A binder for this site on a bacterial DUF503 domain-containing protein had to contend with a helical surface crowded with lysine and arginine. Such side chains are long, flexible and well hydrated. A partner must make up for any water it strips from their charged tips, although their hydrocarbon stems also offer something to pack against.

The target sequence: MAKMVILIGKIRVRLPYVHSLKEKRKTVKTLTARIIRHHGASVREVGAQELLQMMEIGFSLTTLSEMEARDMVYRIEQTIWNTIESEGELIKYETQCILPKVREN

The starting design, a 67-residue minibinder: NLPDVSIEDENKILDTAFEVEDSSGEEIKEAVKELKGRLPDDITEDDIVDIMALAFPEIKEKVAEAN

Here is the predicted structure of the unmutated complex.
């Protein structure tokens, strides 16, 4: 039986060696594009726009079970690490599963 | 949804997108054509543009206007 489970997440990455907006944009755009392409998520920068050495990315995607959502959490984390490698630090990776509810009334 | 593109080939595409994001649609099309010659045959020019547009949405508009 298929169920609709919405996975949402927030990613916060420290970029200690970034010293220009152009360097930051490249990492933000690369990570965003990879999460979209590899995982089919909706992705946007959601904070820390004013900080050169920090980025905050929000994402959401539809899965068919809590088990699938947990697998996607793991796969997205691998994408994050593969993108930042030794040049950044994953500070926060918070996720939540939301089960859609039937509207009452 | 997208073709199976290796991480290495994806890096080439995104690096090129970053280099040409300020370029004209005609210049982007030429860069895409040149890049396609260095990628597996099953990756089309449209696939390349679609991947670039994930990072720089305006690339798709510029290429469409140059057609």
């Amino acid at each position: 039986m298929a169920k609709m489970v919405i996975l949402i997440g927030k990613i916060r990455v420290r970029l200690p060696y970034v010293h220009s907006l152009k360097e930051k944009r490249k990492t933000v755009k690369t990570l965003t594009a990879r999460i979209i392409r590899h995982h089919g998520a909706s992705v946007r920068e959601v904070g820390a726009q004013e900080l050169l050495q920090m980025m905050e990315i929000g994402f959401s995607l539809t899965t068919l079970s809590e088990m699938e959502a947990r697998d996607m959490v793991y796969r997205i984390e691998q994408t994050i690490w593969n993108t930042i490698e030794s040049e950044g630090e994953l500070i926060k990776y918070e996720t939540q599963c939301i089960l859609p509810k039937v509207r009452e009334n | 949804n997208l073709p199976d593109v290796s991480i290495e080939d994806e890096n080439k595409i995104l690096d090129t997108a970053f280099e040409v994001e300020d370029s004209s649609g005609e210049e982007i099309k030429e860069a895409v054509k040149e890049l396609k010659g260095r990628l597996p045959d099953d990756i089309t020019e449209d696939d390349i543009v679609d991947i670039m547009a994930l990072a720089f949405p305006e690339i798709k508009e510029k290429v469409a206007e140059a057609n």

All structures were models, and every effect on binding was predicted from them rather than measured. Each trial mutated the template, meaning the best design so far. Throughout, mutated residues belong to the binder and their contact partners to the target.

## Trial 1: Glu10Asp, Asn11Tyr and Phe18Leu

All three positions lay in the binder's first helix. Glu10 formed salt bridges with the target's Arg34 and Arg37 and hydrogen-bonded to His38, Asn11 hydrogen-bonded to Arg34, and Phe18 packed against Lys22 and Lys26.

By the model's reckoning, this variant was a weaker binder than the template. It had no reliable pose. A shorter acid at position 10 or a bulky ring at 11 might have disturbed the polar network around Arg34, but the effects could not be separated.

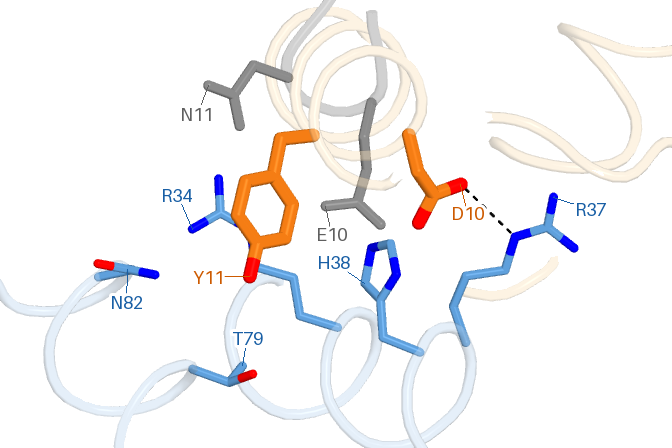
Glu10Asp and Asn11Tyr near the target's Arg34, Arg37 and His38, with old side chains in gray, new ones in orange and target residues in blue. Dashes in these pictures mark polar contacts in a single prediction; the discussion ignores those that don't recur across predictions.

## Trial 2: Val5Ser and Phe18Asp

Val5, in the binder's N-terminal loop, rested against Arg37, while Phe18 lay on Lys22 and Lys26.

Per the model, the pair probably lowered affinity. No convincing complex emerged. An aspartate beside lysines looks attractive, but both mutations gave up nonpolar surface, which the added charge may not have repaid.

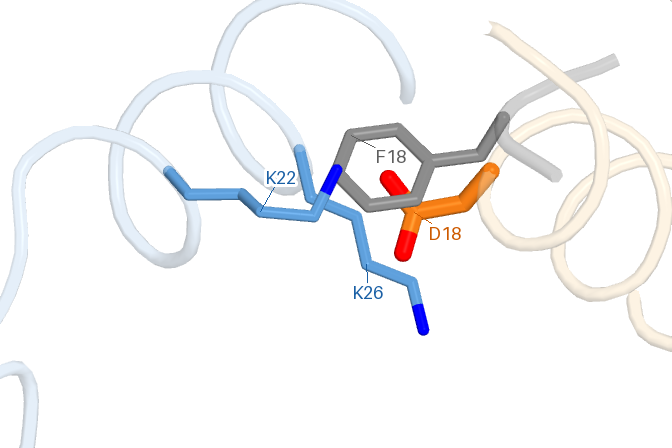
Phe18Asp beside the target's Lys22 and Lys26.

## Trial 3: Glu10Tyr and Asn11Asp

Glu10 engaged Arg34, Arg37 and His38, and its neighbor Asn11 shared Arg34.

The substitutions were predicted to reduce affinity, and the binder's placement became uncertain. The negative charge had in effect moved one residue along the helix, where it would point elsewhere and perhaps could not serve the same partners.

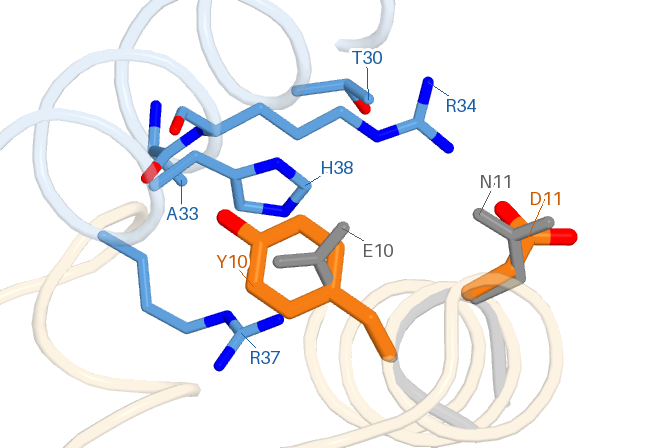
Glu10Tyr and Asn11Asp, superimposed on the template's pose, near the target's Arg34, Arg37 and His38.

## Trial 4: Asn11Gln

Here Asn11, with its hydrogen bond to Arg34, was lengthened by a methylene group.

The model judged the variant a far stronger binder, and it became the template. Gln11 made the same kind of bond to the same arginine, so the contacts alone did not explain so large a gain. The longer amide may have reached Arg34 more comfortably, and glutamine generally suits a helix better than asparagine does.

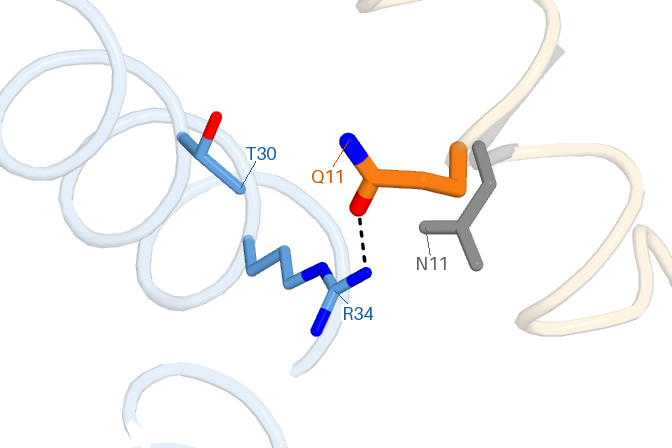
Asn11Gln with the target's Thr30 and Arg34.

## Trial 5: Glu10Arg, Ile51Phe and Ala55Ile

Glu10 still held Arg34, Arg37 and His38. In the binder's third helix, Ile51 packed against Arg37 and the backbone of Ala55 hydrogen-bonded to Lys29.

According to the model, these mutations probably cut affinity sharply. No dependable pose was found. Placing an arginine among arginines invited repulsion, though crowding by the larger side chains in the third helix was also possible.

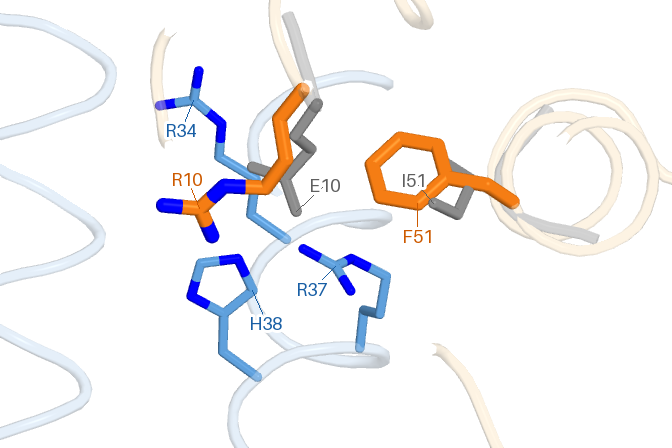
Glu10Arg and Ile51Phe, superimposed on the template's pose, near the target's Arg34, Arg37 and His38.

## Trial 6: Val5Asp and Leu14Ser

In this template Val5 only grazed Arg37, and Leu14, in the first helix, packed against Thr30.

The substitutions greatly reduced predicted affinity, leaving no trustworthy docking arrangement. Serine could hardly cover Thr30 as leucine had, and it is a poorer helix former, but Asp5 might have contributed too.

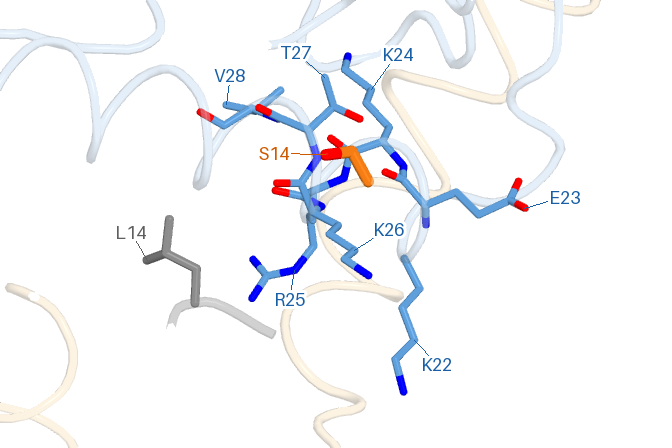
Leu14Ser, superimposed on the template's pose, with the target's Lys22 through Val28.

## Trial 7: Glu10Asp, Phe18Ile and Leu54Ala

Glu10 retained its polar network, and Phe18 now lay against Arg25, Lys26 and Lys29. Leu54, in the third helix, covered Ala33, Ile36 and the side of Arg37.

In the model's estimation, this was a much weaker binder. Its position on the target was unresolved. Shortening the acid could have strained the salt bridges, while alanine at 54 would have left one of the site's few hydrophobic patches largely uncovered.

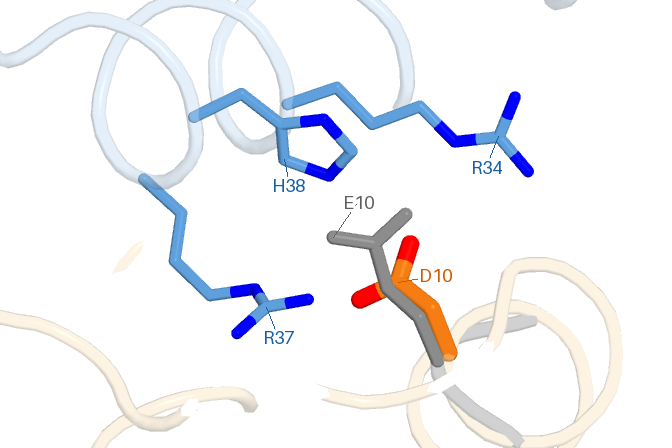
Glu10Asp, superimposed on the template's pose, with the target's Arg34, Arg37 and His38.

## Trial 8: Pro3Ile, Gln11Asn and Pro57Asp

Pro3, in the N-terminal loop, brushed Arg37, and Gln11 hydrogen-bonded to Arg34. Pro57, in the fourth helix, had no consistent target contact.

Per the model, affinity probably fell steeply. No pose could be assigned with confidence. Undoing the glutamine of trial 4 likely contributed, and removing the prolines may also have loosened the backbone.

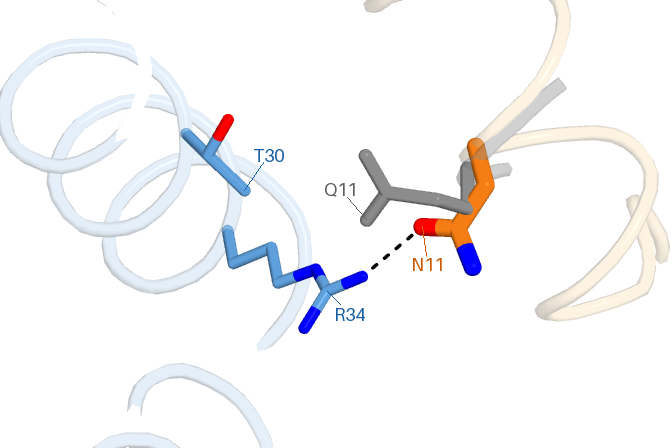
Gln11Asn with the target's Thr30 and Arg34.

## Trial 9: Val5Leu and Phe56Tyr

Val5 made only glancing contact with Arg37. Phe56, in the loop after the third helix, was similarly marginal against Arg25 and Lys29.

The substitutions enhanced predicted affinity, and both were carried forward. Leu5 now packed on Arg37 and Tyr56 on Lys29. Nearby, the binder's Ala55 gained packing against Lys29, and its Phe18 shifted from Lys29 to Lys22. Slightly larger side chains seemed to reach the stems of the basic residues better, although neither mutation was tested alone.

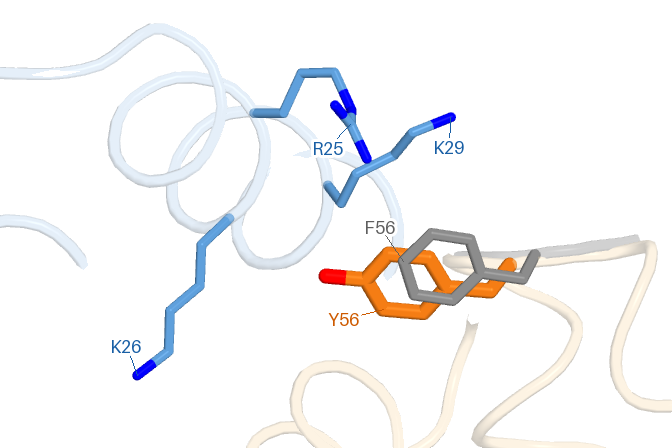
Phe56Tyr near the target's Arg25, Lys26 and Lys29.

## Trial 10: Ile7Asp and Leu54Lys

Ile7, early in the first helix, lightly touched Arg34 and Asn82, while Leu54 packed on Ala33 and Arg37.

By the model's reckoning, the variant bound more weakly than the template. Asp7 merely skimmed Arg34 and His38, forming no salt bridge. Lys54 packed on Ala33 and Ile36 but no longer on Arg37. Its stem could apparently stand in for part of the leucine, while its charge was probably unwelcome near the arginine.

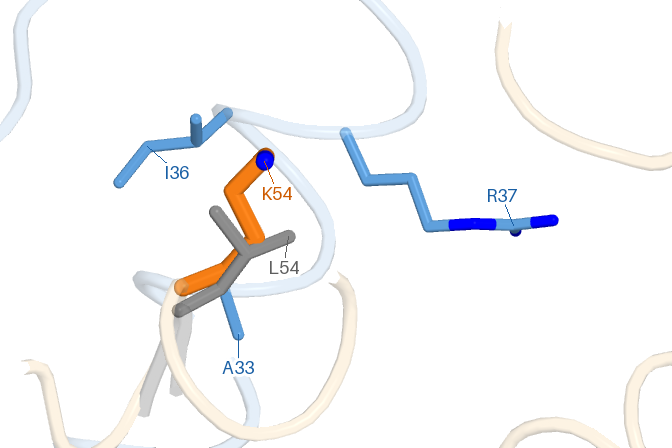
Leu54Lys against the target's Ala33, Ile36 and Arg37.

## Trial 11: Tyr56Arg

The binder's Tyr56 packed against Lys29.

The model indicated that arginine here probably lowered affinity. Arg56 found no stable partner. The binder's Phe18 moved from Lys22 back to Lys29, and its Leu5 lost its packing on Arg37. A neutral ring presumably suited the lysine stem better than another positive charge did.

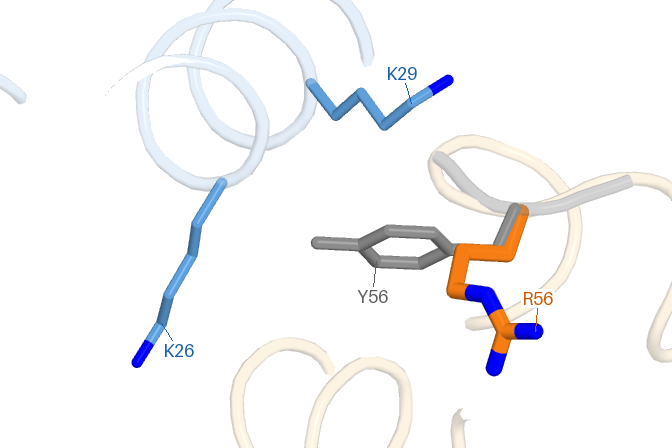
Tyr56Arg near the target's Lys26 and Lys29.

## Trial 12: Leu2Gly and Glu10Gln

Leu2, near the binder's N-terminus, was only just in contact with Arg37. Glu10 bridged Arg34 and Arg37 and hydrogen-bonded to His38.

The substitutions were predicted to reduce affinity greatly, and no credible pose remained. Glutamine keeps glutamate's length but cannot form salt bridges. Because Leu2 touched so little, the lost charge was the likelier cause, though glycine could also have made the terminus floppier.

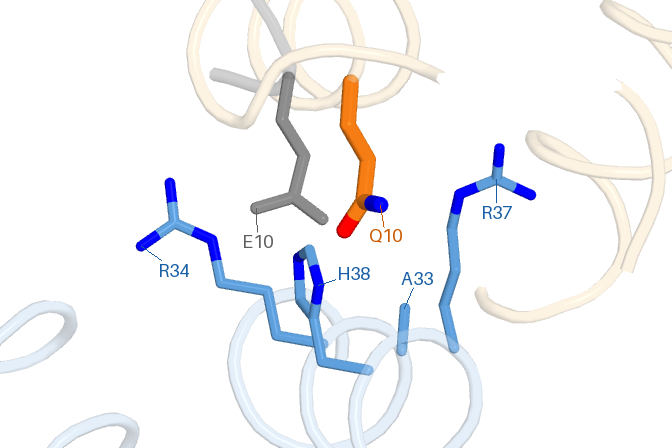
Glu10Gln with the target's Ala33, Arg34, Arg37 and His38.

## Trial 13: Ile7Leu and Phe18Ala

Ile7 sat at the fringe of Arg34 and Asn82, and Phe18 packed on Lys22 and Lys26.

The model rated this variant a stronger binder, and it became the template. Leu7 packed against Asn82, while Ala18 kept contact with Lys26 but not Lys22. Leucine's different branching may have improved the fit, and alanine favors helices. Whichever mattered more, the ring at 18 was dispensable here, which cautioned against blaming its loss for the earlier results.

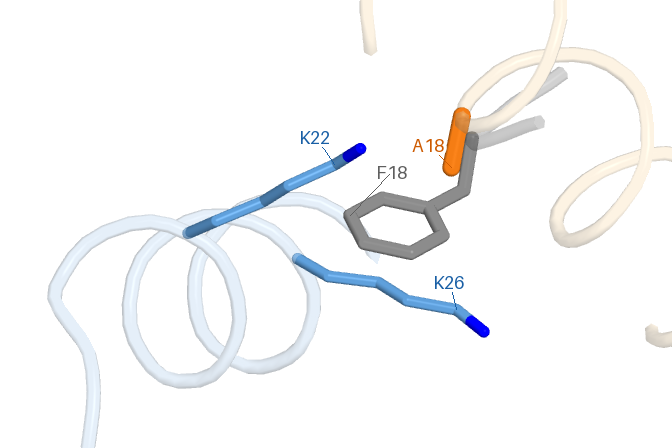
Phe18Ala beside the target's Lys22 and Lys26.

## Trial 14: Leu2Asn, Asp42Tyr and Asp46Gln

Leu2 now packed on Arg37. Neither Asp42, in a loop, nor Asp46, in the third helix, made lasting contact with the target.

Per the model, the combination probably boosted affinity, and all three mutations were kept. Asn2 hydrogen-bonded to Arg37, including its backbone, while Tyr42 and Gln46 stayed off the interface. The new bonding offered the most direct explanation, but indirect effects of the other mutations could not be excluded.

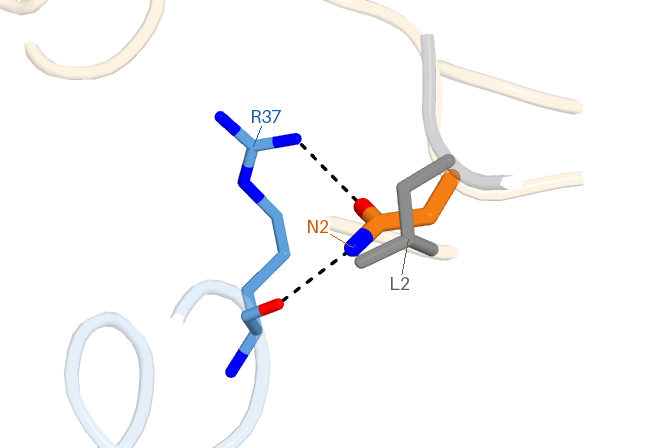
Leu2Asn with the target's Arg37.

## Trial 15: Leu14Gln

Leu14 packed against Thr30 from the middle of the first helix.

The substitution sharply reduced predicted affinity. Gln14 still lay on Thr30, but the binder's Glu10 lost its packing against Arg34. That visible change was small for such a penalty. Burying an amide without a hydrogen-bond partner was a plausible cost, and a need for nonpolar surface here would also fit the serine result in trial 6.

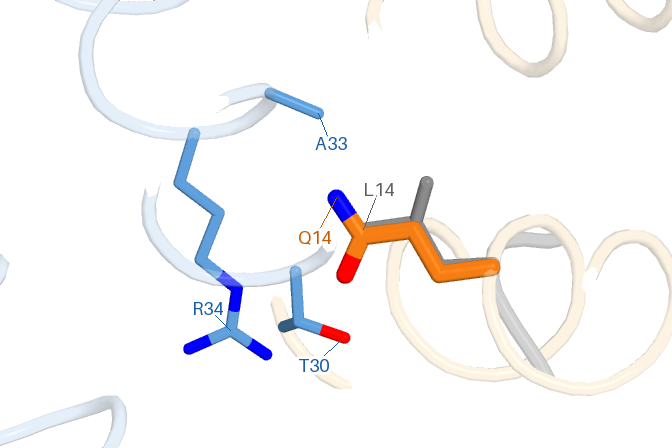
Leu14Gln with the target's Thr30, Ala33 and Arg34.

## Trial 16: Leu5Ala and Leu54Asn

Leu5 was by now only grazing Arg37, whereas Leu54 packed across Ala33, Ile36 and Arg37.

By the model's reckoning, this was a far weaker binder. It did not settle into a reliable pose. Suspicion fell mainly on Asn54, a short polar residue facing a hydrophobic patch, although Ala5 might have shared the blame.

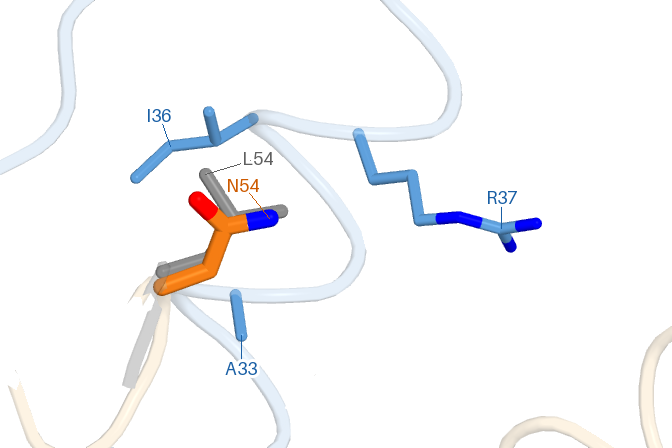
Leu54Asn, superimposed on the template's pose, near the target's Ala33, Ile36 and Arg37.

## Trial 17: Asp15Ser

Asp15, in the first helix, formed a salt bridge with Lys26.

According to the model, the mutation probably lowered affinity. Ser15 scarcely reached Lys26, and the loss of the charge pair was the simplest explanation.

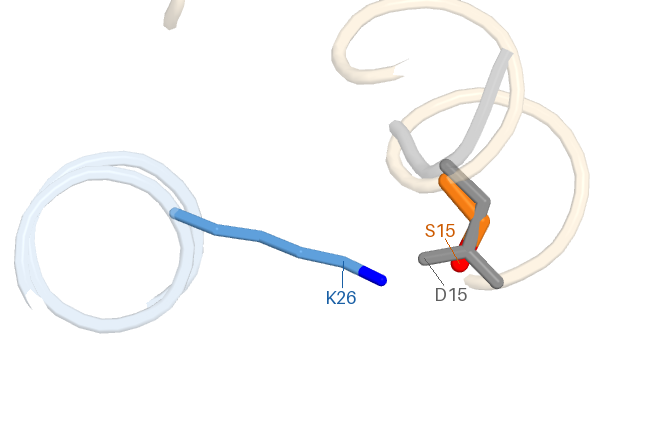
Asp15Ser beside the target's Lys26.

## What the target wanted

The best design came from trial 14 and carried Leu2Asn, Val5Leu, Ile7Leu, Asn11Gln, Phe18Ala, Asp42Tyr, Asp46Gln and Phe56Tyr. It was predicted to bind far better than the starting design, through a confidently modelled interface.

The final sequence: NNPDLSLEDEQKILDTAAEVEDSSGEEIKEAVKELKGRLPDYITEQDIVDIMALAYPEIKEKVAEAN

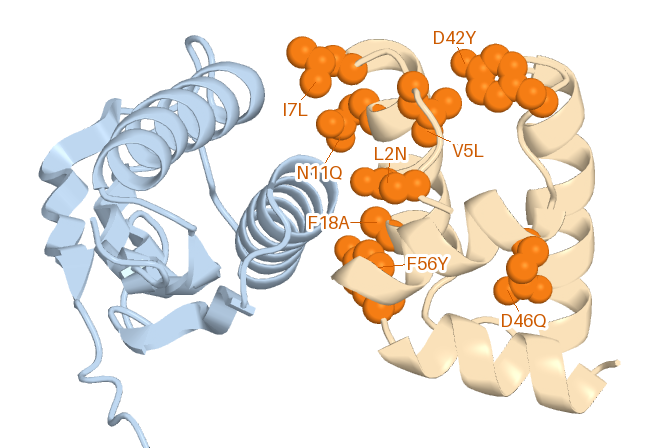
The final complex, with the target in pale blue, the binder in pale orange and side chains that differ from the start as orange spheres.

The predictions favored a first helix that answered the target's charges while covering the surface between them. Single mutations supported the binder's Gln11 opposite Arg34, a nonpolar Leu14 on Thr30 and an acidic Asp15 facing Lys26. Glu10, spanning Arg34, Arg37 and His38, also appeared central: every variant that replaced it fared worse, though each carried other mutations. The binder's Glu21 paired with Arg25 but was never tested.

Further along the binder, the predictions favored hydrophobic Leu54 over Ala33, Ile36 and Arg37, again on evidence from combined mutations, and a neutral aromatic Tyr56 against Lys29. The binder's Ile51 and Ala55 completed this face, contacting Arg37 and Lys29 respectively. At the edges, the favored combinations included a hydrogen-bonding Asn2, leucines at 5 and 7, and a small Ala18.

The changes to avoid, on these predictions, were added positive charge facing the basic surface, polar replacements for the leucines at 14 and 54, and shortening or neutralizing Glu10. Extra acids were no general remedy, since every variant that introduced an aspartate was predicted to bind more weakly. Negative charge seemed to help where it could reach a specific partner.